The target was the antibiotic biosynthesis monooxygenase of Erythrobacter.

Target sequence: MIARVWNGRTNAAQADAYRTLLTETIMPGIAARGIEGYLGYELWERDAPDGGTVFTTVLRFSDEAAIEGFVGKDRTRANLPDAALKLLTEWDTQAVHYSVTRAFE

Starting nanobody, numbered sequentially along the chain: EVQLVESGGGLVQAGDSLRLSCTASGRTSDIQSTAWFRQAPGKEREFVSVIRLIDDATDYADSVRGRFSISADSAKNTVYLQMNSLKPEDTAVYYCAVSLSPRSLELVKTGKDLHWGQGTQVTVSS

The two are predicted to dock like this:
Amino acid sequence: MIARVWNGRTNAAQADAYRTLLTETIMPGIAARGIEGYLGYELWERDAPDGGTVFTTVLRFSDEAAIEGFVGKDRTRANLPDAALKLLTEWDTQAVHYSVTRAFE
Amino acid sequence: EVQLVESGGGLVQAGDSLRLSCTASGRTSDIQSTAWFRQAPGKEREFVSVIRLIDDATDYADSVRGRFSISADSAKNTVYLQMNSLKPEDTAVYYCAVSLSPRSLELVKTGKDLHWGQGTQVTVSS
Repeated sequence: MIARVWNGRTNAAQADAYRTLLTETIMPGIAARGIEGYLGYELWERDAPDGGTVFTTVLRFSDEAAIEGFVGKDRTRANLPDAALKLLTEWDTQAVHYSVTRAFE
Repeated sequence: EVQLVESGGGLVQAGDSLRLSCTASGRTSDIQSTAWFRQAPGKEREFVSVIRLIDDATDYADSVRGRFSISADSAKNTVYLQMNSLKPEDTAVYYCAVSLSPRSLELVKTGKDLHWGQGTQVTVSS
């Protein structure tokens, strides 16, 4: 199992809009694609020192082939719809992948 | 490291055009946005134009909107500033700067945490 981690940051004014975009549009849209080996996601949030919010999306995939089904052969490329670019102030250049050796049941 | 070299500056008359180039070398794959700033004698450095390379989004200072145009040629690691209808108040040292991290255009326009070139002089006589 692989965790795919990506961070995006908003200012305080755009945080609620970005959370709504992620949870109501982007992530449901990814789930609706029916990608074999896609196992779901978590959304993590923390406050930034300057008053903004850092959003971490953690997607889980069964293997690397599932990740290629999501984003193609450049496995680390970000999935950045235009609506997200309008709300984000800073974000990760690439997604980072972790082999998950132990997880909650 | 990223190195930036500006070129294309010079002395021209009001109403003329110039095209500035900013050519990058070194770790050019890290470049996320390229911006132009300018500084006239005795004034603070000010934003002129920006292009973000992931989506080609652009912005311009109000004083140059409609006269200046920014574009990128990724094959040459070069960003251009086409300056049309030049005015004496456009006289300044023009600096190329890059952001090495993904950011909104508004954050890049602040000039913070950018990597800078050495500048090229543009002088517009009346």

Every structure and effect on binding described here was computed rather than measured.

The first design, R52G/L107F, changed the binder's Arg52 in CDR2, which rested on target Trp91, and Leu107 in CDR3, which lay against target Glu90. In this binder, the pair was predicted to reduce binding sharply. No reliable complex emerged, so the loss could not be traced to either swap.

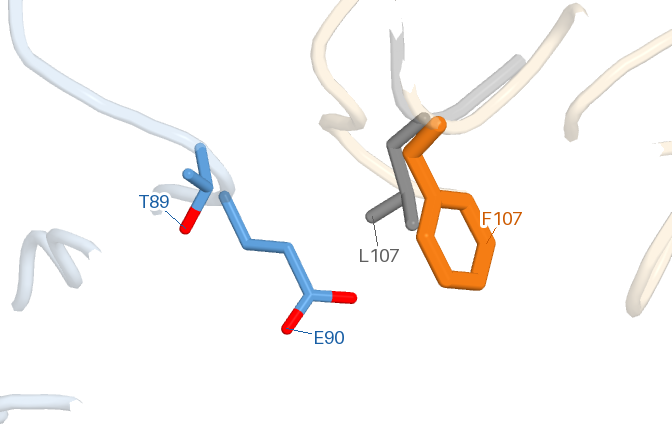
L107F overlaid on the earlier pose near target Thr89 and Glu90, with the old side chain gray, the new one orange and target residues blue. Only one of the repeated predictions is pictured each time, with dashes for its possible hydrogen bonds; the text counts only contacts that most of the models share.

R52N/I54T/S104V again replaced Arg52, along with Ile54, which grazed target Leu80, and Ser104, which contacted target Thr89 and shared a backbone hydrogen bond with it. Swapped into the starting nanobody, these changes severely impaired predicted binding and left no dependable pose to interpret.

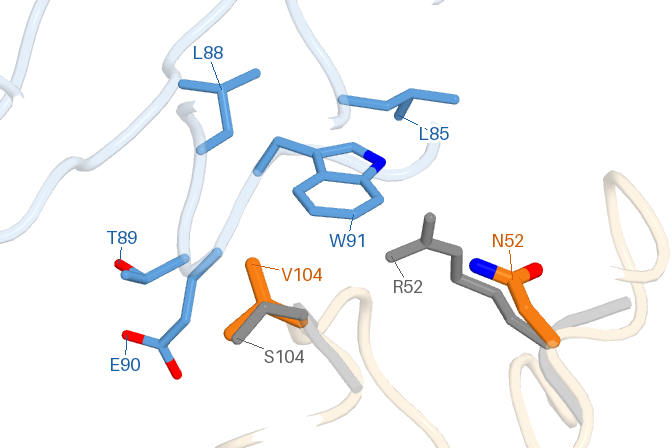
S104V and R52N overlaid on the earlier pose near target Leu85, Thr89 and Trp91.

Q32L/P102V/S104N altered Ser104, Gln32 in CDR1, which brushed target Thr93, and Pro102, which lay against target Trp91 and Thr93 and bonded to the Trp91 backbone. Our model estimated that binding was greatly diminished. It could not place the nanobody with confidence.

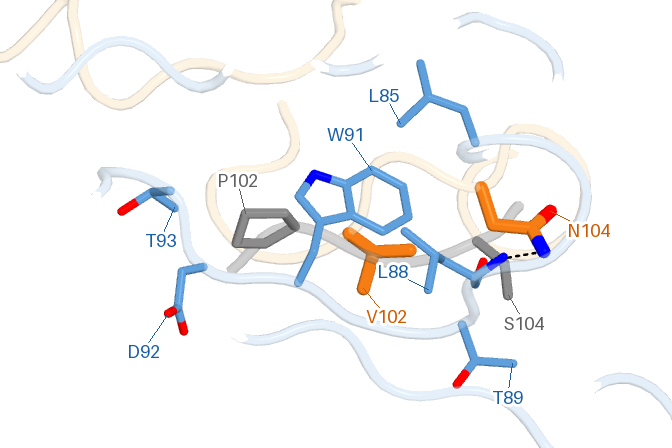
S104N and P102V beside target Thr89, Trp91 and Thr93.

I54V/P102I/R103H changed Ile54 and Pro102 together with Arg103, which formed a salt bridge to target Glu90. The combination reduced predicted binding steeply. No credible pose was found, though a branched residue at 102 may have crowded the backbone pairing.

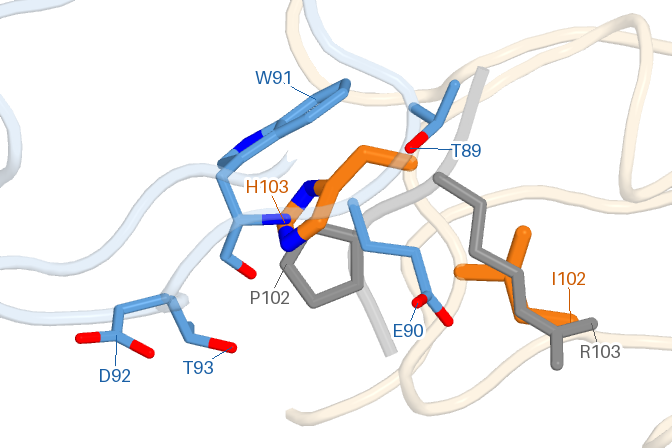
P102I and R103H overlaid on the earlier pose near target Glu90, Trp91 and Thr93.

P102Y/R103Y/S104V rewrote the CDR3 stretch that ran along the target strand from Thr89 to Trp91. Introduced into the starting nanobody, it heavily impaired modelled binding. The complex was again uncertain, perhaps because the larger side chains kept the two backbones apart.

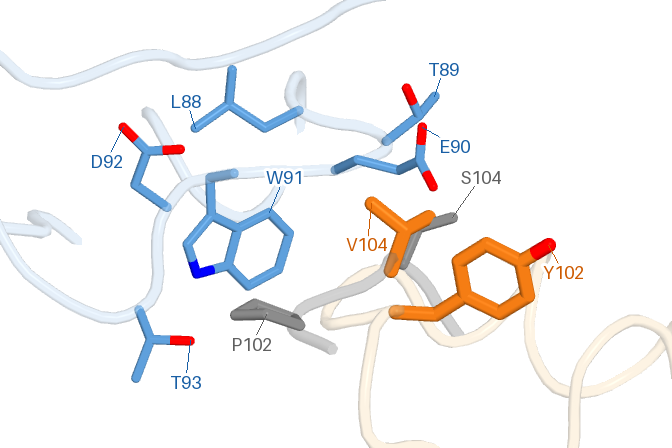
P102Y and S104V overlaid on the earlier pose along target Thr89, Glu90 and Trp91.

I54L/D55N/P102G replaced Ile54 near target Leu80, Asp55 against target Leu85, and Pro102 on the strand. Our model estimated that this boosted binding greatly, and the design became the current lead. Leu54 nestled against Leu80 and Leu85, Asn55 hydrogen-bonded to target Asp82, and Gly102 kept the backbone bond to Trp91. The binder's Gln32 settled onto Thr93, while Arg103 lost its salt bridge. Better hydrophobic fit, removal of a negative charge near Asp82 and more room at the strand may each have contributed.

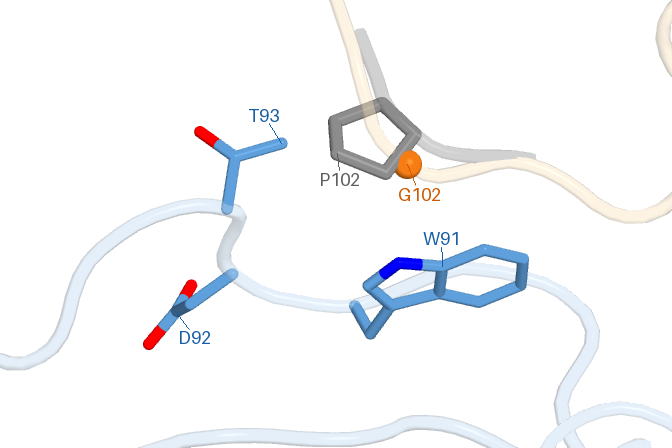
P102G beside target Trp91, Asp92 and Thr93.

R52L/S101R exchanged Arg52, now only skimming target Leu85 and Trp91, and Ser101, in faint contact with target Thr93. In this binder, the pair was predicted to boost binding, and both swaps were carried forward. Leu52 packed against Trp91, and Arg101 formed a salt bridge with target Glu90. Leucine plausibly suited the indole ring, while the new arginine restored a charge pair from a different position.

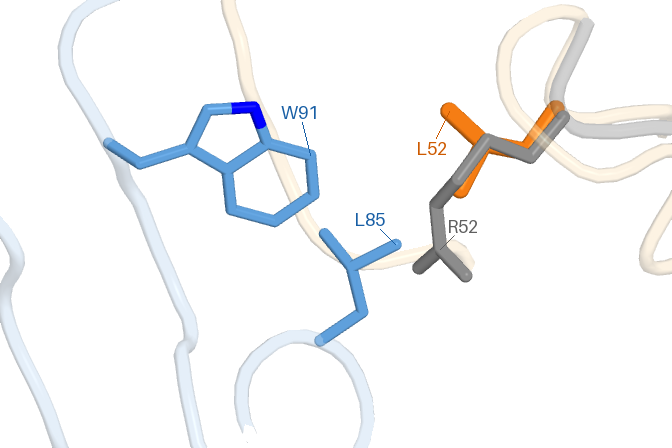
R52L beside target Leu85 and Trp91.

L53W/L54I/N55D changed Leu53, which had no lasting target contact, Leu54 on target Leu80 and Leu85, and Asn55, by now only grazing Asp82 and Leu85. Swapped into the current lead, it strongly impaired predicted binding. Trp53 found no steady partner, Ile54 retained both leucines, and Asp55 merely brushed Leu85. The binder's Leu52 came off Trp91 and Leu107 off Thr89, suggesting a disturbance that spread beyond CDR2.

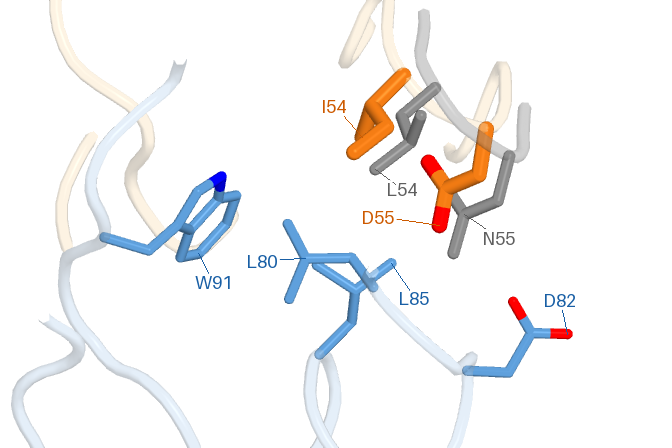
L54I and N55D near target Leu80, Asp82 and Leu85.

L100T/S104R/L107F replaced Leu100, at the fringe of target Thr93, Ser104, paired with Thr89, and Leu107, which covered Thr89 and Glu90. Our model estimated that binding was much diminished. Thr100 stayed peripheral, and Arg104 kept the Thr89 bond while adding hydrogen bonds to the backbone of target Lys86 and Leu88. Phe107, however, scarcely reached Thr89, so lost packing may have outweighed the added bonds.

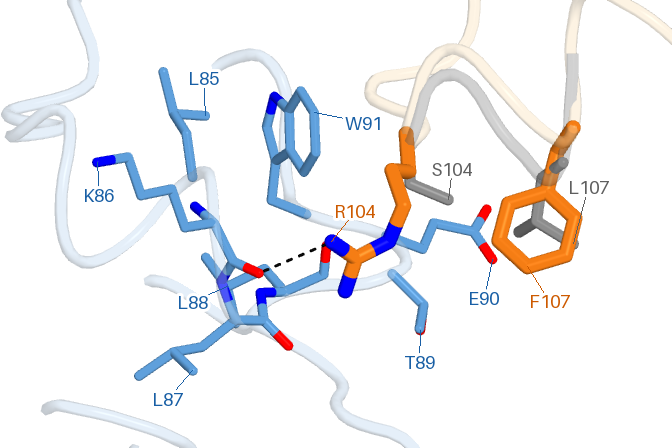
S104R and L107F near target Lys86, Leu88, Thr89 and Glu90.

N55S/S104P/L107F altered Asn55, loosely held near target Asp82, and the same two CDR3 residues at Thr89. These swaps reduced computed binding drastically, leaving no trustworthy pose. Proline lacks an amide hydrogen and restricts the backbone, either of which could have disrupted pairing with Thr89.

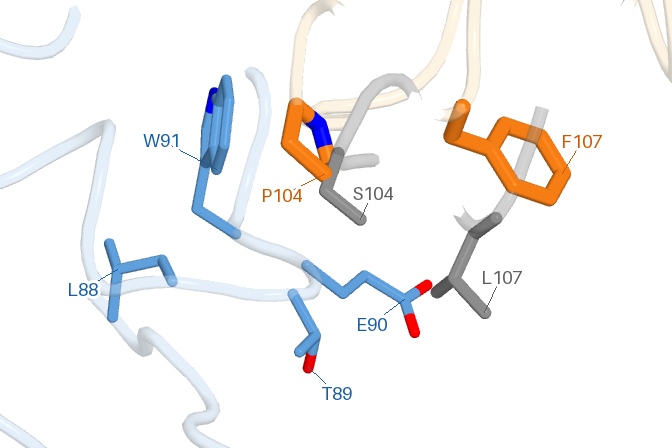
S104P and L107F beside target Thr89 and Glu90.

L52G/L54P replaced the CDR2 leucines that covered target Trp91, Leu80 and Leu85. Placed in the current lead, the change impaired predicted binding. Gly52 made no stable contact and Pro54 reached only Leu85, which probably left this hydrophobic patch less well buried.

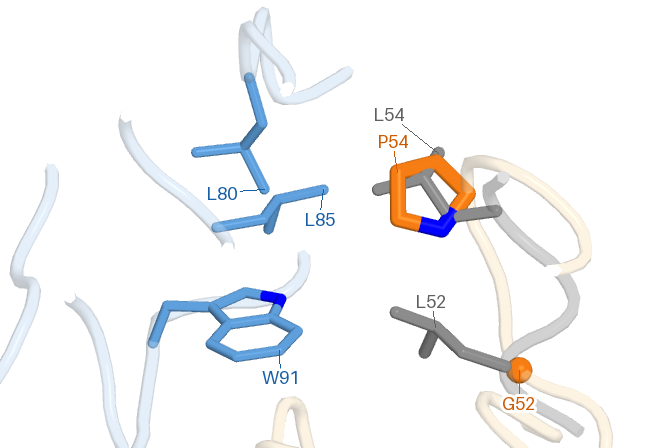
L54P and L52G near target Leu80, Leu85 and Trp91.

N55D/L107V changed Asn55, at the edge of target Asp82 and Leu85, and Leu107, on Thr89 and Glu90. Our model estimated that the pair diminished binding. Asp55 brought a negative charge close to Asp82, and the shorter Val107 held Thr89 but not Glu90. Repulsion, reduced packing or both could have been responsible.

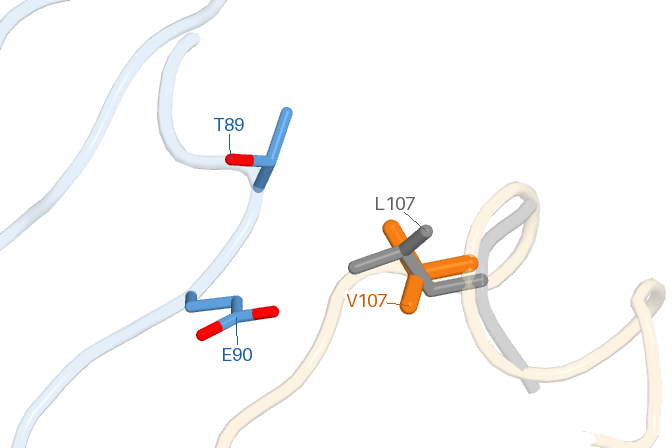
L107V beside target Thr89 and Glu90.

Q32N/N55F/G102I replaced Gln32 on target Thr93, Asn55 near Asp82, and Gly102, the backbone partner of Trp91. In this binder, the set was predicted to reduce binding severely. No convincing complex formed, echoing the earlier design with isoleucine at 102.

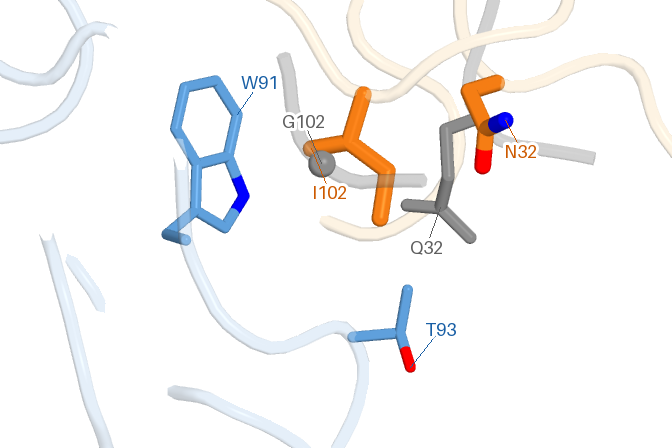
G102I and Q32N beside target Trp91 and Thr93.

G102F/R103K/L107R changed Gly102 and Leu107 along with Arg103, which only skirted the target strand. Swapped into the current lead, it greatly impaired modelled binding. The pose was unresolved, leaving bulk at 102 and lost leucine packing at 107 as conjectures.

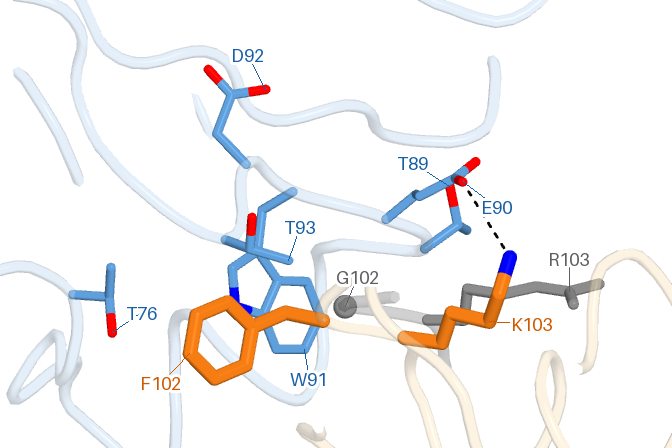
G102F and R103K near target Glu90, Trp91 and Thr93.

Q32Y/G102W/L107H put aromatic rings at the binder positions facing target Thr93, Trp91, and Thr89 with Glu90, respectively. Our model estimated a large fall in binding. It gave no reliable placement, consistent with limited room along the strand.

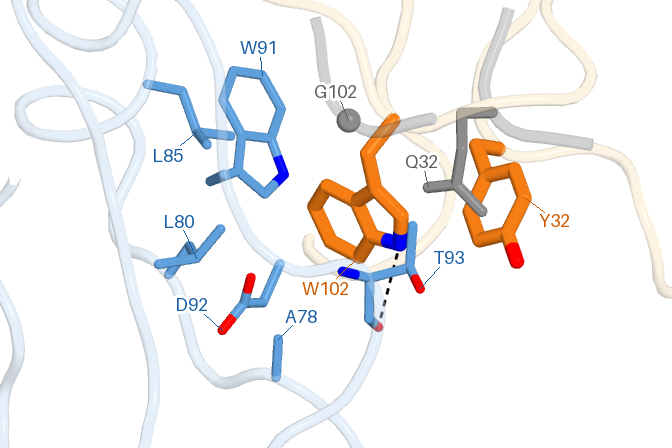
G102W and Q32Y near target Leu80, Trp91 and Thr93.

S29E/R103L/S104N changed Ser29 in CDR1, which had no persistent target contact, the loosely engaged Arg103, and Ser104 on target Thr89. The combination boosted predicted binding and became the current lead. Glu29 remained unengaged, Leu103 lay against target Glu90, and Asn104 preserved both the packing and the backbone bond at Thr89. With Arg101 already pairing with Glu90, position 103 may have been more useful for packing, although no design isolated this effect.

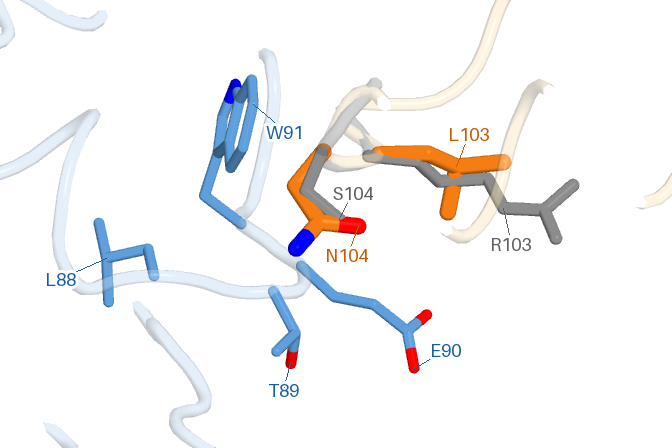
S104N and R103L beside target Thr89, Glu90 and Trp91.

L54F/L103R replaced Leu54, on target Leu80 and Leu85, and Leu103, on Glu90. Swapped into the current lead, the pair sharply impaired predicted binding. Arg103 made a salt bridge with Glu90, and Phe54 traded Leu80 for Trp91. The binder's Leu52, Asn55 and Leu107 lost their packing against Trp91, Leu85 and Thr89, respectively. The larger ring may have displaced its neighbours, at a cost the salt bridge could not repay.

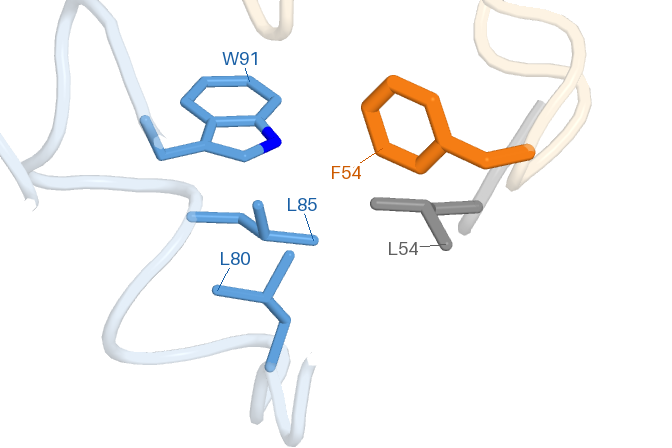
L54F near target Leu80, Leu85 and Trp91.

The best design overall was S29E/R52L/I54L/D55N/S101R/P102G/R103L/S104N. It was predicted to bind far better than the starting nanobody, through a confidently modelled interface.

Final sequence: EVQLVESGGGLVQAGDSLRLSCTASGRTEDIQSTAWFRQAPGKEREFVSVILLLNDATDYADSVRGRFSISADSAKNTVYLQMNSLKPEDTAVYYCAVSLRGLNLELVKTGKDLHWGQGTQVTVSS

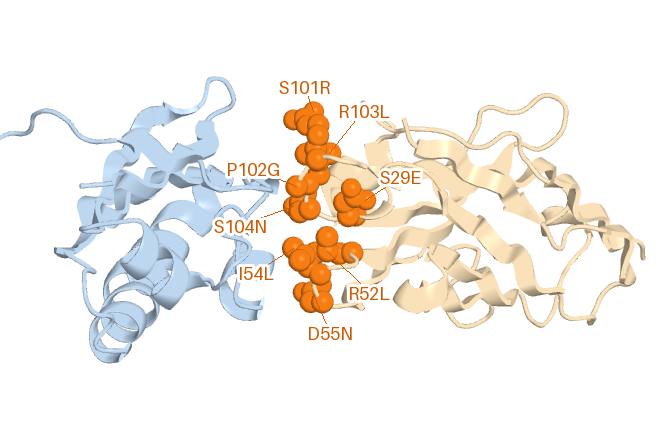
The final complex, with the target pale blue, the binder pale orange and side chains that differ from the start as orange spheres.

The predictions favored a binder whose CDR3 paired with the target strand, through backbone hydrogen bonds from position 102 to Trp91 and from 104 to Thr89. Glycine at 102 and asparagine or serine at 104 suited this arrangement. Around them, the preferred design had Arg101 countering the charge of target Glu90, leucines at 103 and 107 covering the strand, and Gln32 on target Thr93. In CDR2, leucines at 52 and 54 fitted the target's hydrophobic patch of Leu80, Leu85 and Trp91, with a neutral asparagine at 55 near Asp82.

Because swaps always came in groups, these preferences remained inferences. The predictions disfavored designs with branched or aromatic residues at 102, valine or proline at 104, a return to aspartate at 55, or replacements for the leucines at 52, 54 and 107. Extra hydrogen bonds or a salt bridge did not rescue designs that gave up close packing elsewhere.